Mutating a minibinder against COP9 signalosome subunit 8

A helical tyrosine with arginine and lysine for neighbours marks this site on COP9 signalosome subunit 8. Nearby lie a glutamate-rich helix that runs into a glycine-rich loop, and a pair of tryptophans. The binder is a 63-residue miniprotein with two helices and a short tail.

Target sequence: MPVAVMAESAFSFKKLLDQCENQELEAPGGIATPPVYGQLLALYLLHNDMNNARYLWKRIPPAIKSAHSELGGIWSVGQRIWQRDFPGIYTTISAHQWSEAVQPIMEALRGSVSSWLIKLDLFSKCCDVDVSQ

Starting binder: MSQFEKDKIEKVLKYLRKILRVLNEIKEAIRKGESKSVVEKKIEIIERLIQMIKIVLNASPGL

Every structure and every effect on binding here is computed by a predictive model, and none is measured. Each round mutates the template, meaning the best design so far, and is judged against it.

At the start, the binder's second helix lies across the target's L25, Y55, K58 and R59. Its first helix reaches the target's N52, and its tail runs past R54 to W75 and W82.

Round 1 makes four mutations in the binder's first helix: F4S, K11E, Y15D and K18I. K11 lies against the target's N52 and hydrogen bonds to it. The others make only glancing contact with the target, F4 with N51, R54 and Y55, Y15 with R59, and K18 with L25. The modelled interaction gets much weaker, and the variant has no reliable placement on the target. Trading two lysines away while adding two acids may suit a site with several glutamates poorly, but no single mutation can be blamed.

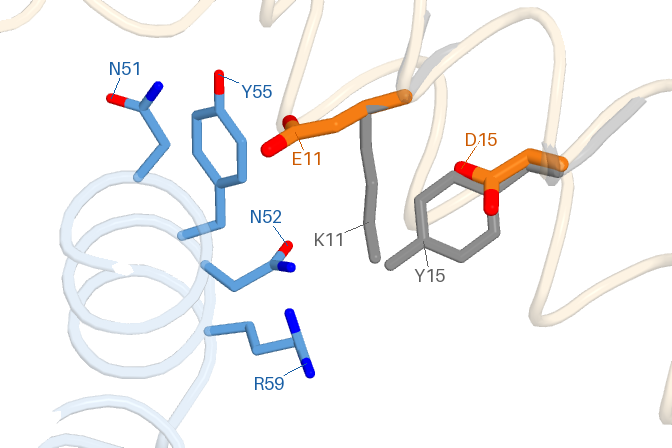
K11E and Y15D overlaid on the template's pose near the target's N51, N52, Y55 and R59, with old side chains in gray, new ones in orange and target residues in blue. Here and below, any dashes link polar atoms that lie close in one sampled model; the text follows the consensus of the predictions, so the two can differ.

Round 2 tries I45V in the second helix, where the isoleucine just grazes the target's L25 and E26. The modelled interaction is essentially unchanged, and the template stays. The valine rests against L25. Both side chains are branched and nonpolar, so the missing methyl group probably matters little.

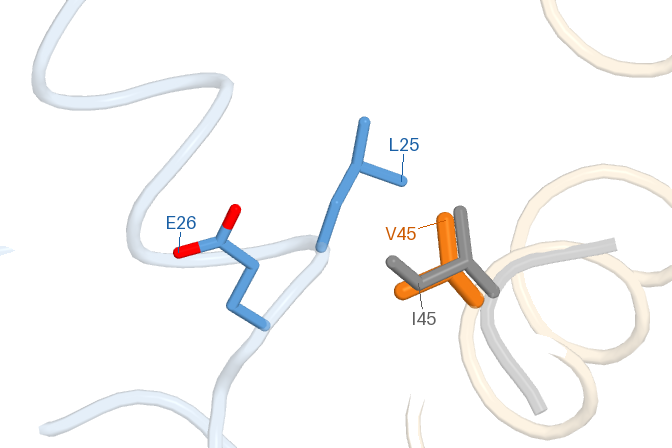
I45V beside the target's L25 and E26.

Round 3 combines D7P, R48I, G62T and L63I. The binder's D7 brushes the target's N51. R48 hydrogen bonds to the target backbone at L25 and A27 and lies against L25 and G30. In the tail, the backbone of G62 hydrogen bonds to the target's R54, while L63 sits against W75, Q79 and W82. The set is expected to hurt badly, and no dependable complex emerges. Proline tends to disrupt a helix, and an isoleucine side chain cannot make the arginine's hydrogen bonds. Either could contribute, as could the tail mutations.

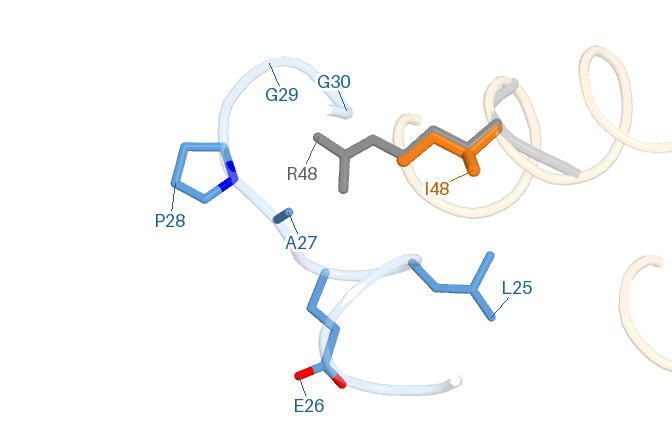
R48I overlaid on the template's pose, next to the target's L25, A27 and G30.

Round 4 tests R48Y alone, replacing the arginine that bonds to the target backbone at L25 and A27. The modelled interaction becomes far weaker, with no trustworthy pose to inspect. Exposed backbone carbonyls need hydrogen bond donors in the right place, and a rigid ring probably cannot deliver its hydroxyl where the flexible arginine puts its tip.

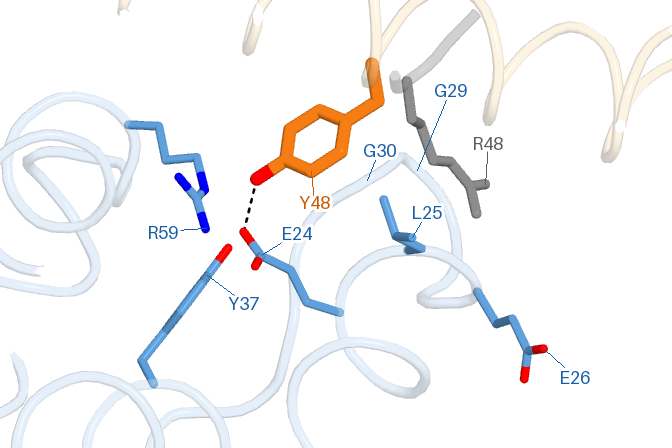
R48Y with the target's E24, L25, E26, G30 and R59.

Round 5 puts tryptophan in place of the same backbone-bonding arginine, R48W. This too is expected to hurt greatly, and the model again cannot settle on a placement. Tryptophan does have a donor, but it is fixed in a large, flat ring. The likely lesson is that the shape carrying the donor matters beside this target loop.

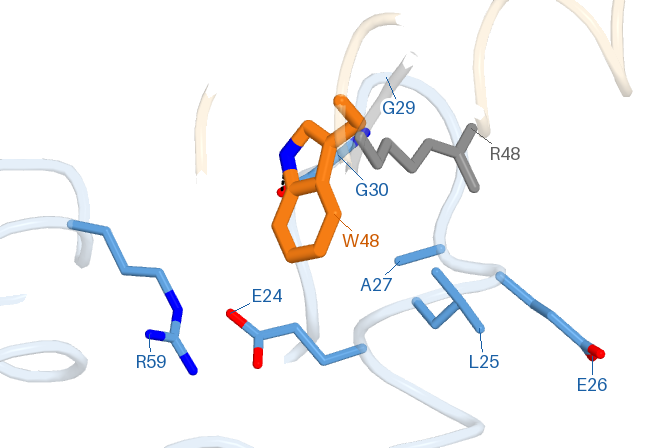
R48W with the target's L25, A27, G29 and G30.

Round 6 returns to the first helix with K11V, removing the lysine that touches and hydrogen bonds to the target's N52. The modelled interaction gets much stronger, and this design becomes the template. V11 sits against the target's Y55. Elsewhere, the binder's K14 and K18 both form salt bridges with the target's E21, and its A59 gains contact with K58. A compact nonpolar side chain plausibly suits the tyrosine ring better than a long charged one, letting the helix settle where its other lysines can reach the glutamate.

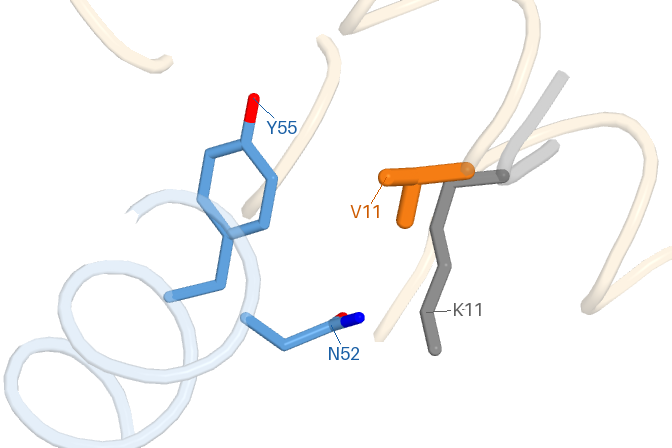
K11V next to the target's N52 and Y55.

Round 7 brings D7N, V11Y, L49M and L63V. In the current template, D7 hydrogen bonds to the target's N51, V11 touches Y55, L49 touches L25, and L63 lies among R54, W75, Q79 and W82. The combination is expected to hurt severely, and it leaves the binder without a credible pose. A tyrosine may be too large for the space that valine fills beside the target's Y55, though this round cannot separate that from the other mutations.

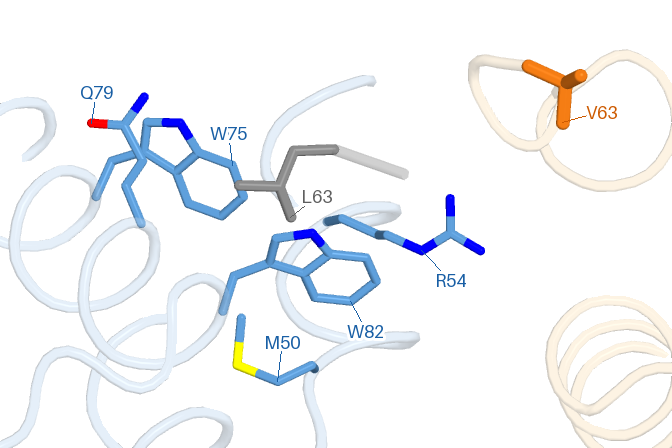
L63V overlaid on the template's pose, near the target's R54, W75, Q79 and W82.

Round 8 reverses a charge with R48E, at the arginine that still bonds to the target backbone at L25 and A27. The modelled interaction weakens sharply. The glutamate ends up close to the target's E24, and a new contact between the binder's F4 and the target's R54 does not make up for the change. A carboxylate has no hydrogen to offer backbone carbonyls and is repelled by a neighbouring acid, which probably explains the loss.

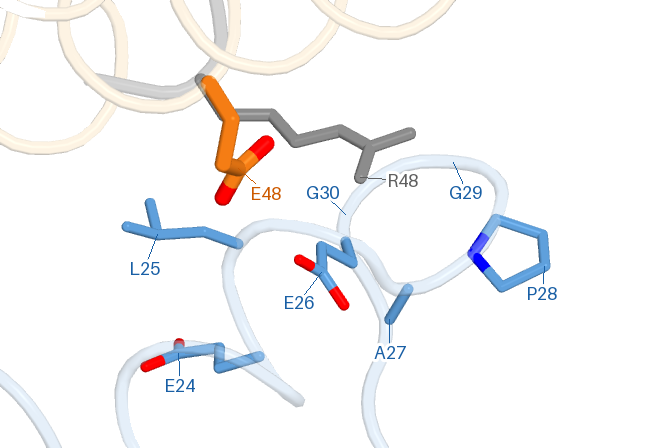
R48E near the target's E24, L25, A27 and G30.

Round 9 changes the end of the second helix and the tail with I55V, S60A, P61A and L63Y. The binder's I55 lies against the target's K58 and R59. S60 bonds through its backbone to R54, P61 skims that arginine, and L63 touches R54, W75, Q79 and W82. Together these mutations are expected to hurt a great deal. V55 keeps K58 but loses R59, A60 keeps the backbone bond, and A61 has no lasting contact. Y63 hydrogen bonds to the target backbone at M50 and still touches R54 and both tryptophans. Less cover for R59 and a floppier tail without its proline are possible causes, but the contacts do not clearly explain so large a drop.

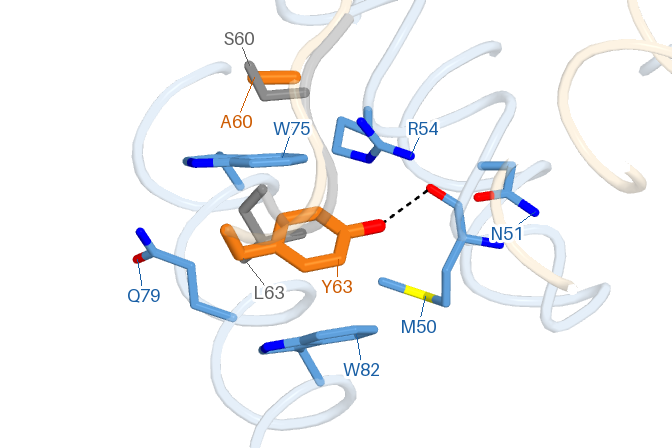
L63Y and S60A with the target's M50, R54, W75 and W82.

Round 10 tries A59Y at the start of the tail, where the alanine nestles against the target's Y55 and K58. The modelled interaction gets weaker. The new tyrosine touches R54 and Y55, but the binder's S60 and G62 lose their backbone hydrogen bonds to R54, and L63 loses its contact with that arginine. The ring seems to occupy room that the tail needs to approach R54.

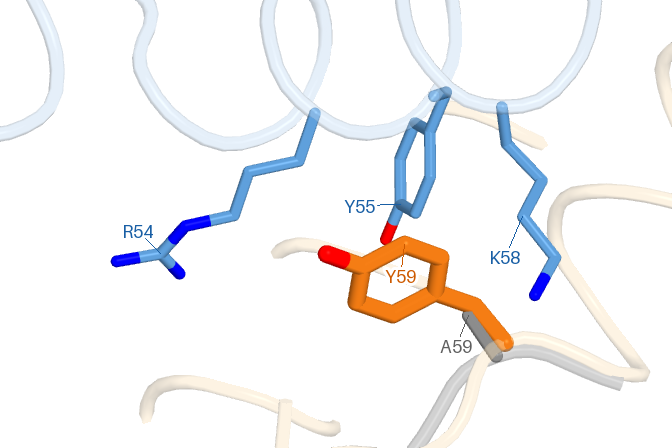
A59Y among the target's R54, Y55 and K58.

Round 11 makes D7M, replacing the aspartate that hydrogen bonds to the target's N51. The mutation is expected to hurt. Methionine still touches N51, but the hydrogen bond is gone. An asparagine amide probably pairs better with a short polar side chain than with a greasy one.

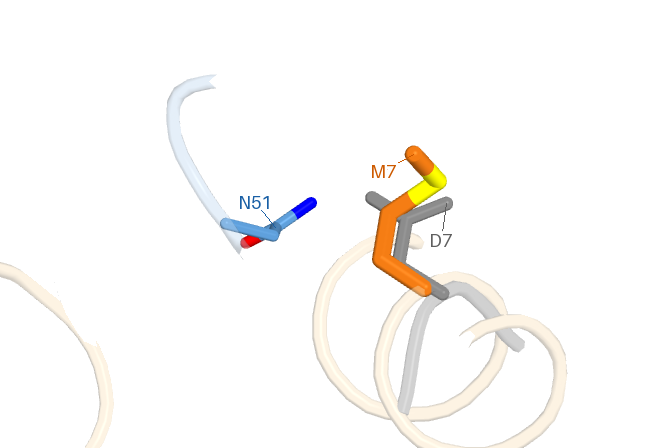
D7M beside the target's N51.

Round 12 combines R48N, M52I, S60P and L63P. R48 bonds to the target backbone at L25 and A27, and M52 touches the target's E24, L25 and R59. S60 has its backbone bond to R54, and L63 touches R54, W75, Q79 and W82. The modelled interaction gets stronger, and all four mutations pass into the template. N48 hydrogen bonds to the target backbone at L25, A27 and now G30. I52 keeps R59, P60 only brushes R54 and K58, and P63 rests on W75 and W82. The binder's F4 also gains contact with R54, as does I45 with E26. A small neutral amide may serve the target loop where rings and an acid do not, and the prolines may stiffen the tail. None of the four is tested alone, so the credit belongs to the set.

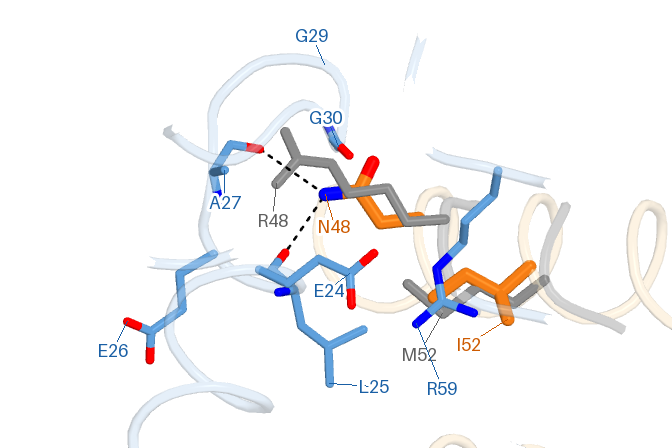
R48N and M52I with the target's L25, A27, G30 and R59.

Round 13 tries P63W at the binder's C-terminus, where the proline lies against the target's W75 and W82. It is expected to make little difference, so the proline stays. The tryptophan touches both rings and also reaches M50 and R54. The contacts do not show why this broader footprint brings no gain.

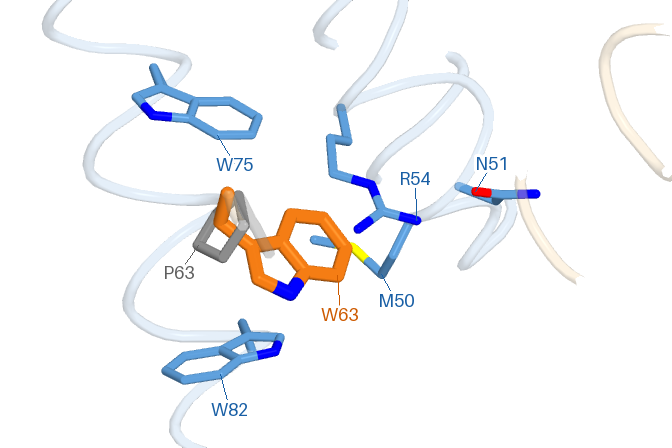
P63W with the target's M50, R54, W75 and W82.

Round 14 repeats I45V, now that the isoleucine sits more firmly against the target's L25 and E26. The modelled interaction holds about level, and I45 is retained. Valine keeps both contacts, while the binder's P63 slips away from W75. As in round 2, either branched side chain appears adequate.

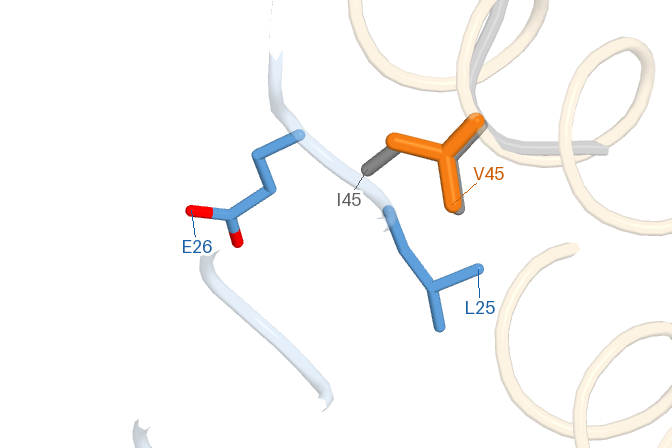
I45V in the updated template, beside the target's L25 and E26.

Round 15 makes F4D near the binder's N-terminus, where the phenylalanine leans on the target's R54. This is expected to help, and D4 joins the template. The aspartate forms a salt bridge with R54, although P63 loses contact with W75. Pairing the arginine's charge is probably worth more than laying a ring against it, and aspartate is also generally comfortable near the start of a helix.

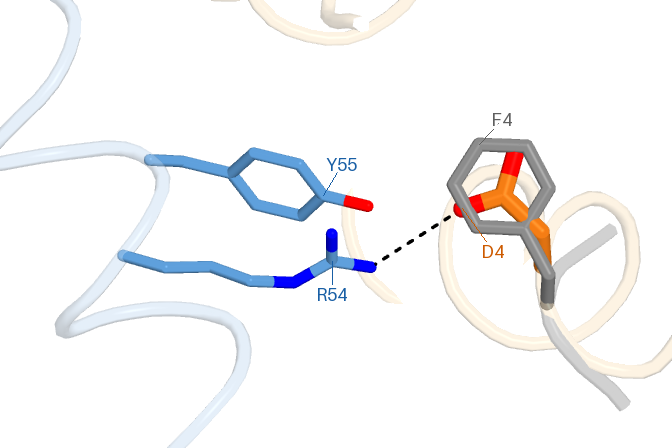
F4D near the target's R54 and Y55.

Round 16 tests G62Q, at the tail glycine whose backbone hydrogen bonds to the target's R54. The modelled interaction becomes weaker. Glutamine touches R54 and W82, but the backbone bond disappears and P63 loses its contact with W82. Glycine may allow a close approach or a backbone turn that a residue with a side chain cannot easily match.

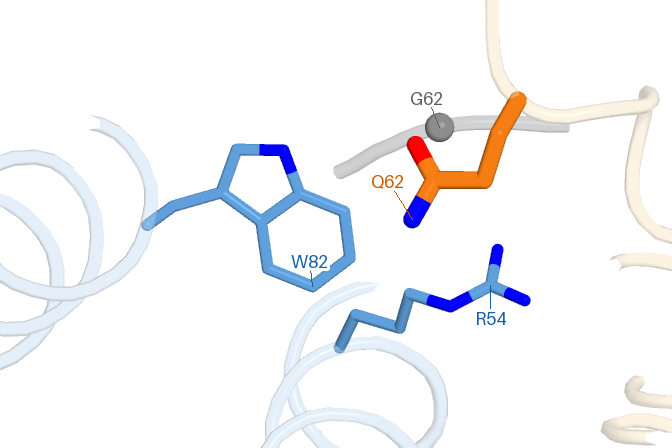
G62Q between the target's R54 and W82.

The best design overall is the one from round 15, carrying F4D, K11V, R48N, M52I, S60P and L63P. Its interface is modelled with confidence, and its predicted interaction is much stronger than that of the starting binder.

Final binder: MSQDEKDKIEVVLKYLRKILRVLNEIKEAIRKGESKSVVEKKIEIIENLIQIIKIVLNAPPGP

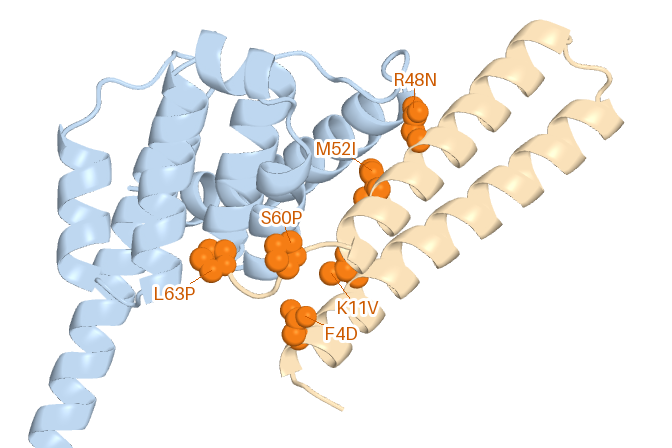
The whole final complex, with the target in pale blue, the binder in pale orange and the side chains that differ from the start as orange spheres.

The predictions favor compact nonpolar side chains around the target's Y55, supplied by the binder's V11, V56 and A59, with K11V giving the largest gain from a single mutation. The binder's I52 and I55 cover the target's R59, while L49 and I45 cover L25, and valine serves equally well at 45. Around these, the favored design matches the target's charges, with lysines at 14 and 18 for E21 and an aspartate at 4 for R54.

The target's backbone from L25 to G30 appears to want a slim hydrogen bond donor at binder position 48, arginine or, in the company of the other round 12 mutations, asparagine. Aspartate is preferred to methionine at 7, facing the target's N51. Glycine at 62 lets the tail backbone bond to R54, and proline at 63 is enough against W82, with nothing gained from tryptophan. The predictions argue against aromatic rings or an acid at 48, a bulky ring at 59, and giving up the glycine at 62.